Side-chain swaps in a minibinder against a DNA ligase D phosphoesterase domain

The target is a DNA ligase D 3'-phosphoesterase domain-containing protein from an Acidobacteriota bacterium.

Target sequence: MSYLSAWSKRLIEPVITRFVIHHHKTARPHYDLRILQDGRLRSWSMLRQPPRQGGEKRLAVERESFPVEAVSSPVFEEEAFGRGRVFIWDEGEMEIRPETPADLRVHFAGLKLTGTYRLRRMRWYPGNRWILSRIDP

Starting binder: QKKSALTPADKRALKRVKRKYERRYAKNPEGQRLVRQAERFLLNVTDPMLAGFGEDFIDDQFEMLHIQNLPPQ

Predicted starting complex, target first:
Amino acid sequence: MSYLSAWSKRLIEPVITRFVIHHHKTARPHYDLRILQDGRLRSWSMLRQPPRQGGEKRLAVERESFPVEAVSSPVFEEEAFGRGRVFIWDEGEMEIRPETPADLRVHFAGLKLTGTYRLRRMRWYPGNRWILSRIDP
Amino acid sequence: QKKSALTPADKRALKRVKRKYERRYAKNPEGQRLVRQAERFLLNVTDPMLAGFGEDFIDDQFEMLHIQNLPPQ
Repeated sequence: MSYLSAWSKRLIEPVITRFVIHHHKTARPHYDLRILQDGRLRSWSMLRQPPRQGGEKRLAVERESFPVEAVSSPVFEEEAFGRGRVFIWDEGEMEIRPETPADLRVHFAGLKLTGTYRLRRMRWYPGNRWILSRIDP
Repeated sequence: QKKSALTPADKRALKRVKRKYERRYAKNPEGQRLVRQAERFLLNVTDPMLAGFGEDFIDDQFEMLHIQNLPPQ
């Protein structure tokens, strides 16, 4: 049924949304990538800045999503990483092109992060572990 | 039959990082168990698309596993 294939391709259109990367200056400093989807923020924690060089890979651990109002709040507290202050490290528009729910091609249009990245889940590892990598040269 | 997708450089980095965490948790039996667990998970990566992790990624894999599974000390 070829017309259903055409409909399926149109339903995979890129999603335009916004992101923020918070730098948590806590007892265990870290960076959280937060992506707005359906009124909620999906969140991935990284122990280092996101990758900015081509081919560089960063471990990113997905956390529970939060309500969207966290985008406008500069202060969070997370139990596993201790208490502290949160600062905006980057923010901007982004485009998401899912290959699958666990394999996302994303384009950042931030002040620090620009260009095309891939965010892939390591499904055979314990926990919600993903790899964020820059795929632009 | 190929079991691991780690590059030679990744294997060298894994040895360095493993020693670092073995020293850090020398007096913590659960910490030592988590060192062995983190090593096993990395050595069992078979997807060639994941080749070339780098030392920072490997270090973060160990650190995050310990953060998620040990109480703060």

Every structure and outcome here is predicted from a model of the interface, not measured.

Q: The starting binder is the first template, the design to beat. How does it respond to Asp56Arg + Leu65Ala?

A: The prediction is about level, so the template stays. Binder Asp56 forms a salt bridge with target Arg48. Arginine puts a like charge beside that residue but pairs with target Glu56, which may compensate. Binder position 65 loses only a glancing contact with target Arg129.

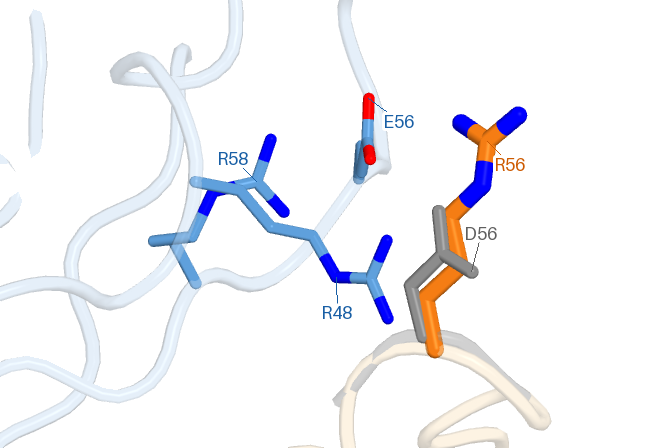
Asp56Arg, with the old side chain gray, the new one orange, and target Arg48, Glu56 and Arg58 blue. Here and below, any dashes link polar atoms that lie close in one sampled model; some don't hold up in repeat predictions, and the text doesn't count them.

Q: What does Leu42Arg + Met64Leu do?

A: It underperforms in silico. Binder Met64, in helix 3, lies against target Leu47, Val61 and Phe81. Leucine trades the Phe81 contact for target Leu59, so its branched shape may fit less well. Binder Arg42 also loses leucine's faint touch on target Tyr125.

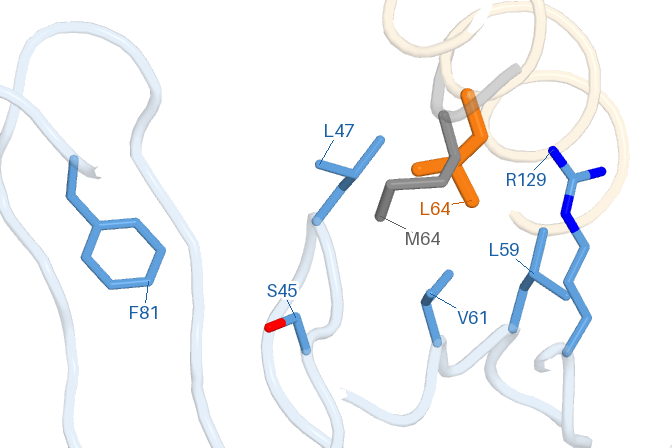
Met64Leu among target Leu47, Leu59, Val61 and Phe81.

Q: How does Leu42Met + Gln68Asn fare?

A: It roughly ties and is not kept. Binder position 68 moves its hydrogen bond from target Arg129 to target Arg63, plausibly an even exchange. Binder Gln61 also stops bonding to Arg129, and the new methionine finds no lasting partner.

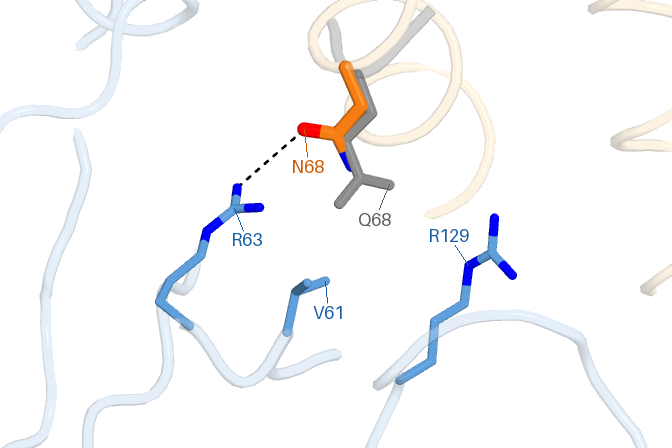
Gln68Asn near target Arg63 and Arg129.

Q: What follows from Phe53Asn + Leu65Glu?

A: The predicted effect is negative. Binder Glu65 gains a salt bridge to target Arg129 and a hydrogen bond to target Tyr125, while binder Asn53 settles against target Lys57. However, binder Ala51 loses its backbone hydrogen bond to Lys57, and binder Leu50 leaves target Trp124. These loop changes may outweigh the gains.

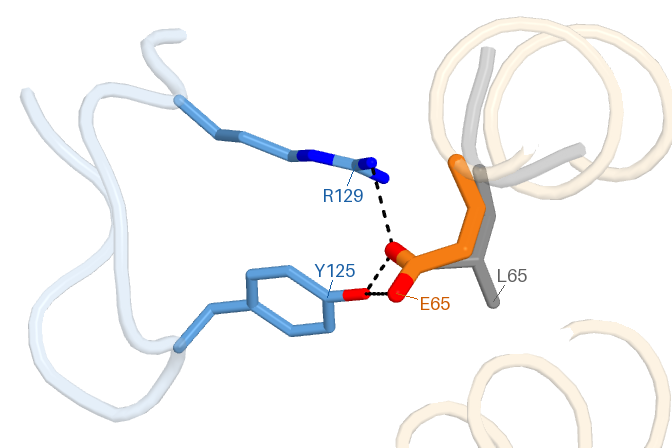
Leu65Glu beside target Tyr125 and Arg129.

Q: Where does Met64Arg + Gln68Phe land?

A: It comes out far behind in the prediction. Binder Arg64 hydrogen-bonds to target Ser45 but brings a charge against nonpolar target Leu47 and Val61, which is probably costly. Binder Phe68 rests on target Arg63 and Phe81, giving up glutamine's hydrogen bond to target Arg129.

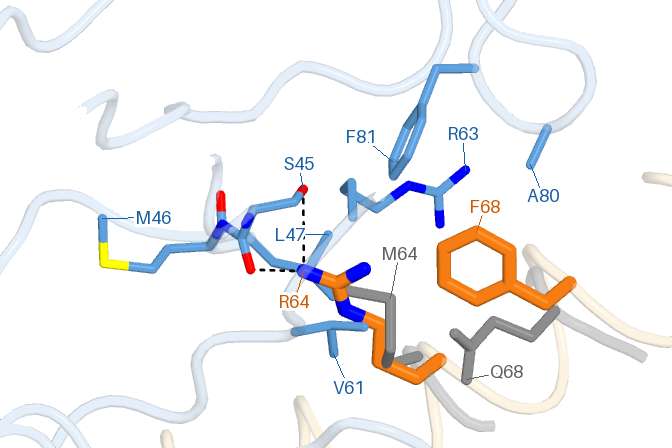
Met64Arg + Gln68Phe with target Ser45, Leu47, Val61, Arg63 and Phe81.

Q: What is the effect of Gln61Phe + Gln68Asp?

A: The pair outperforms in silico and becomes the template. Binder Phe61 loses glutamine's hydrogen bond to target Arg129, keeps contact with target Leu59 and Tyr125, and adds target Met122. Binder Asp68 replaces a hydrogen bond with salt bridges to target Arg63 and Arg129. Either nonpolar contact or charge pairing could explain the gain.

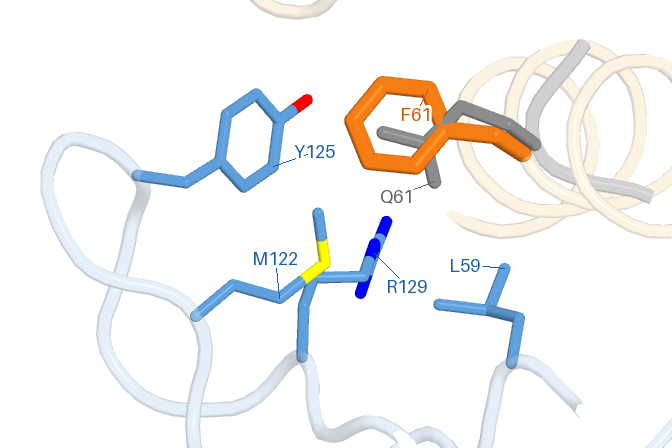
Gln61Phe among target Leu59, Met122, Tyr125 and Arg129.

Q: How does Leu50Phe + Ile67Leu compare with this template?

A: It is inferior by the score. Binder Ile67 sits against target Arg28 and Leu47, whereas leucine only grazes Arg28, suggesting that shape matters here. Binder Phe50 stays on target Ile131 but exchanges target Lys57 for Arg120.

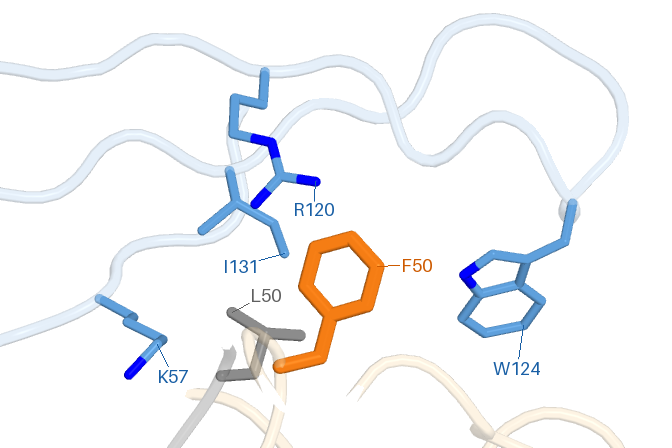
Leu50Phe near target Lys57, Arg120 and Ile131.

Q: What happens with Glu63Arg + Met64Ala?

A: This step underperforms in silico. Binder position 63 loses a salt bridge to target Arg28 and places positive charge near target Arg48. Binder Ala64 gives up methionine's contacts with target Ser45, Leu47 and Val61. The binder shifts, and its Asp68 parts from target Arg63. Either swap could be responsible.

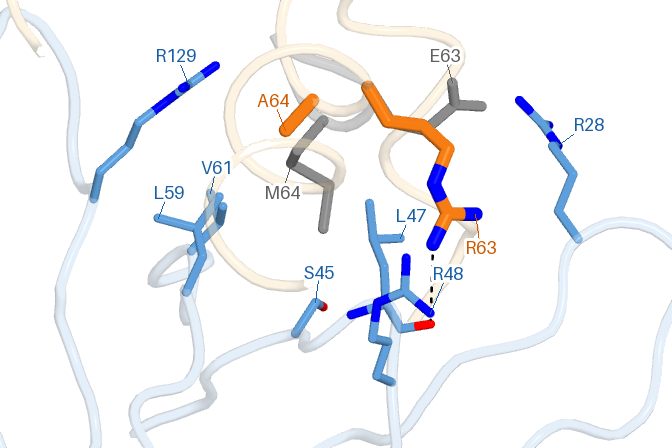
Glu63Arg + Met64Ala with target Arg28, Leu47, Arg48 and Val61.

Q: What about Phe41Ile + Ala51Trp?

A: The predicted effect is about neutral, and the template stands. Binder Ile41 keeps target Tyr125 but loses phenylalanine's contacts with target Met122 and Trp124. A backbone hydrogen bond between binder Trp51 and target Lys57, and a salt bridge between binder Asp47 and target Arg123, may offset that.

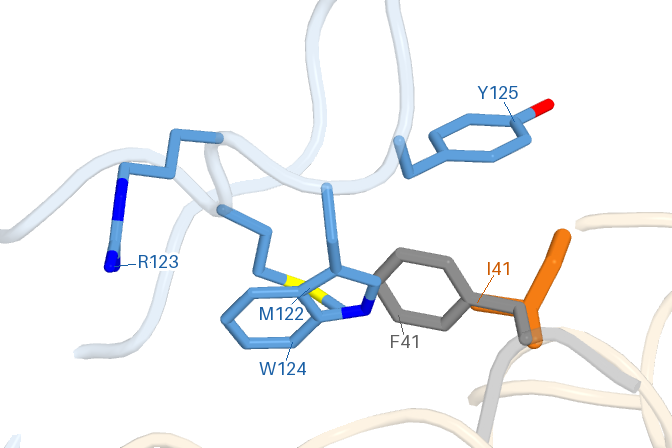
Phe41Ile beside target Met122, Trp124 and Tyr125.

Q: How does Ala51Leu + Leu65Val turn out?

A: It comes out behind in the prediction. Binder position 51 gains a backbone hydrogen bond to target Lys57, though binder Leu50 loses touch with that lysine. Binder Val65, like the leucine before it, merely brushes target Tyr125 and Arg129. The contacts do not clearly explain the result.

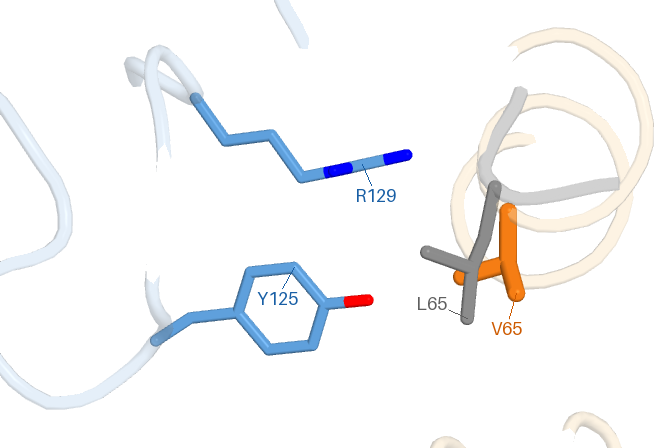
Leu65Val near target Tyr125 and Arg129.

Q: What does Phe41Gln + Phe61Glu bring?

A: It is superior by the score and becomes the template. Binder Glu61 gives up the ring's contacts with target Leu59 and Met122 for a hydrogen bond to target Tyr125 and a salt bridge with target Arg129. Binder Gln41 leaves target Met122 and Trp124 to lie along Tyr125 and Pro126, and binder Ala51 regains its backbone bond to target Lys57. An acid seems well suited to the tyrosine and arginine, but neither swap is tested alone.

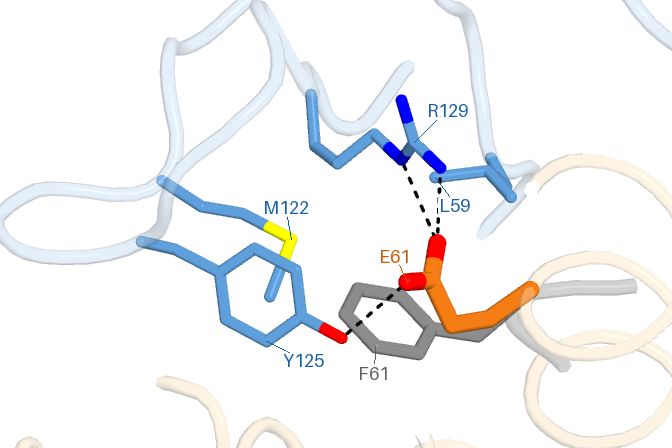
Phe61Glu among target Leu59, Met122, Tyr125 and Arg129.

Q: How does this template take Leu43Glu + Asp56Glu?

A: The predicted effect is negative. Binder position 43 has no stable contact before or after, and binder Glu56 retains aspartate's salt bridge to target Arg48. The contacts leave the decline unexplained.

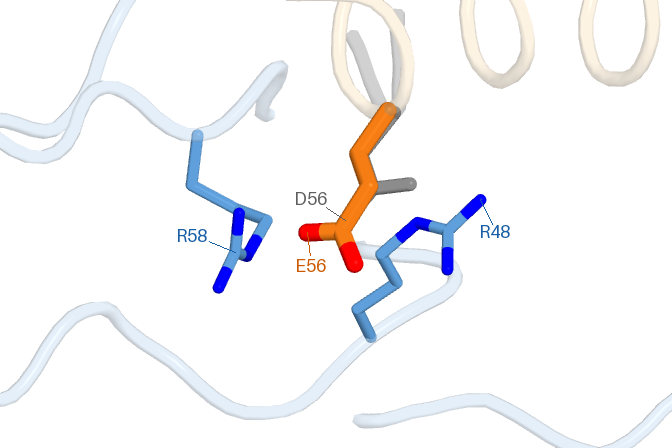
Asp56Glu beside target Arg48 and Arg58.

Q: What results from Phe57Tyr + Met64Tyr?

A: The design underperforms by a wide margin in silico. Binder Phe57 spans target Lys57, Arg58, Leu59, Met122 and Ile131, while tyrosine keeps only Leu59 and Met122. Binder Tyr64 hydrogen-bonds to the target backbone at Ser45 and Met46, but binder Ile67 loses target Leu47. Added bulk and polarity may disturb the seating of helix 3.

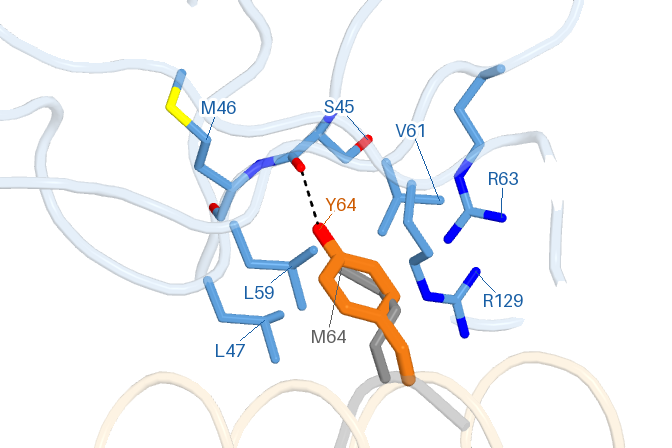
Met64Tyr with target Ser45, Met46, Leu47, Leu59 and Val61.

Q: How does Glu61Pro + Gln73Asn perform?

A: It is far inferior by the score, and the binder cannot be placed reliably. Proline removes the acid that engages target Tyr125 and Arg129 and probably distorts helix 3. Binder Gln73 only skims target Arg28 in the template, making its swap the less likely cause.

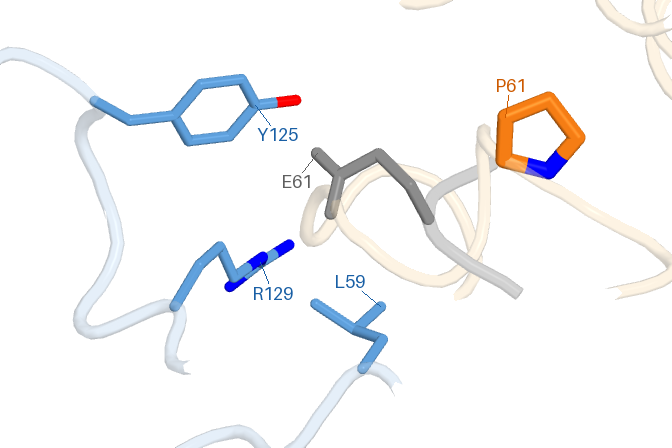
Glu61Pro, laid onto the template's pose, near target Leu59, Tyr125 and Arg129.

Q: Where does Leu50Glu + Glu61Leu leave the design?

A: It falls behind in the prediction. Binder Glu50 leaves target Ile131, forming salt bridges with target Arg120 and Arg123 and a hydrogen bond to target Trp124. Binder Leu61 touches target Leu59 but loses glutamate's bonds to target Tyr125 and Arg129. The new pairings apparently do not repay the losses.

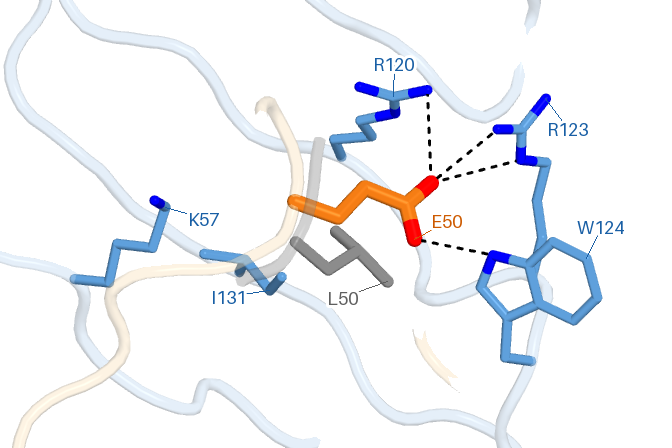
Leu50Glu near target Arg120, Arg123, Trp124 and Ile131.

Q: What comes of Phe53Trp + Asp56Ile?

A: The predicted effect is strongly negative. Binder Ile56 still touches target Arg48 but cannot form aspartate's salt bridge. Binder position 53 moves from target Met122 to Ile131, which binder Phe57 no longer reaches. Both the lost charge and crowding by tryptophan may contribute.

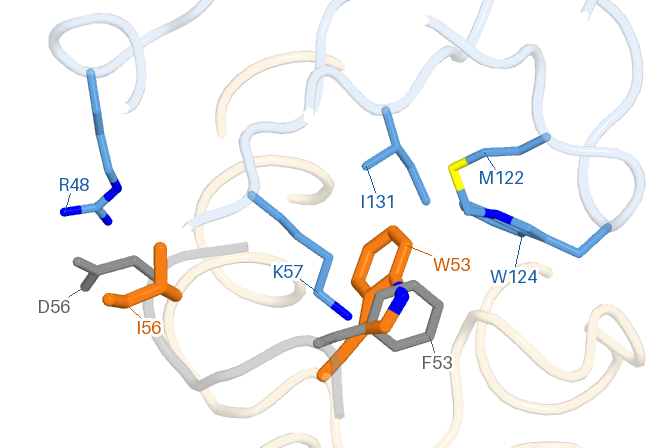
Phe53Trp + Asp56Ile with target Arg48, Met122 and Ile131.

Q: How does Asp59Glu + Asp60Phe compare?

A: This step comes out far behind in the prediction, with no dependable binding arrangement. In the template, binder Asp60 nestles against target Leu47, Arg48 and Leu59 and pairs with the arginine, while binder Asp59 hardly reaches it. Replacing the closely held acid with a large ring is the likelier cause.

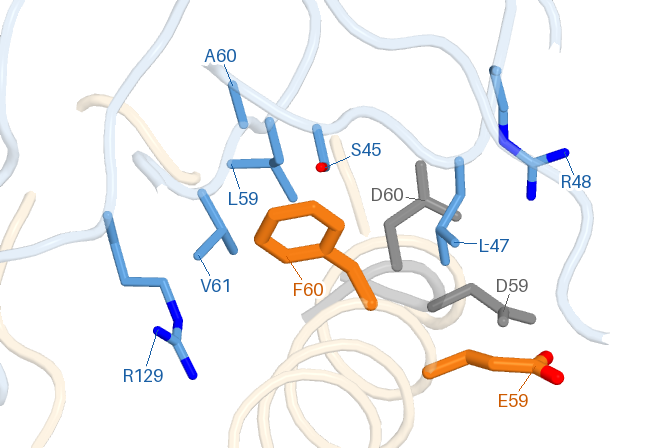
Asp59Glu + Asp60Phe with target Leu47, Arg48 and Leu59.

The best design overall carries Phe41Gln + Gln61Glu + Gln68Asp and far outperforms the start in silico, with a confidently predicted interface.

Its sequence: QKKSALTPADKRALKRVKRKYERRYAKNPEGQRLVRQAERQLLNVTDPMLAGFGEDFIDDEFEMLHIDNLPPQ

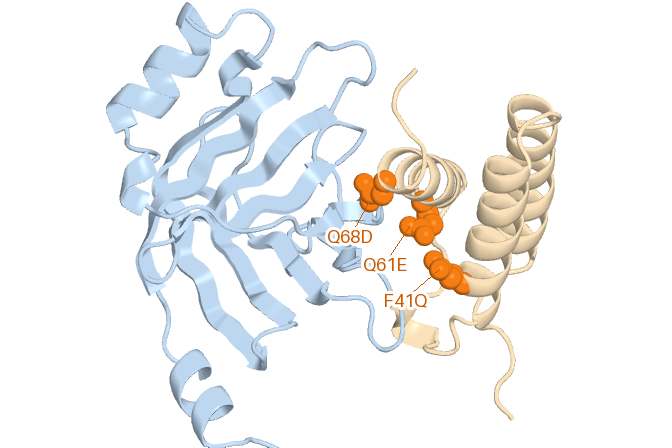
The final complex, with the target pale blue, the binder pale orange and side chains that differ from the start as orange spheres.

The predictions favor a binder whose helix 3 combines a nonpolar center with acids facing the target's arginines. Binder Phe57 covers target Leu59, Met122 and Ile131, flexible binder Met64 fits against target Leu47 and Val61, and binder Ile67 meets target Arg28 and Leu47. Around them, binder Asp56 and Asp60 pair with target Arg48, binder Glu61 with target Tyr125 and Arg129, and binder Asp68 with target Arg63. Outside that helix, binder Gln41 rests on target Tyr125 and binder Leu50 on target Ile131.

On the binder, the predictions disfavor leucine, alanine, arginine or tyrosine at 64, tyrosine at 57, proline at 61, and nonpolar replacements for the acids at 56, 60 and 61. Because every swap comes paired with another, these preferences are inferences. A new salt bridge does not ensure a predicted gain, especially when existing contacts are lost along the way.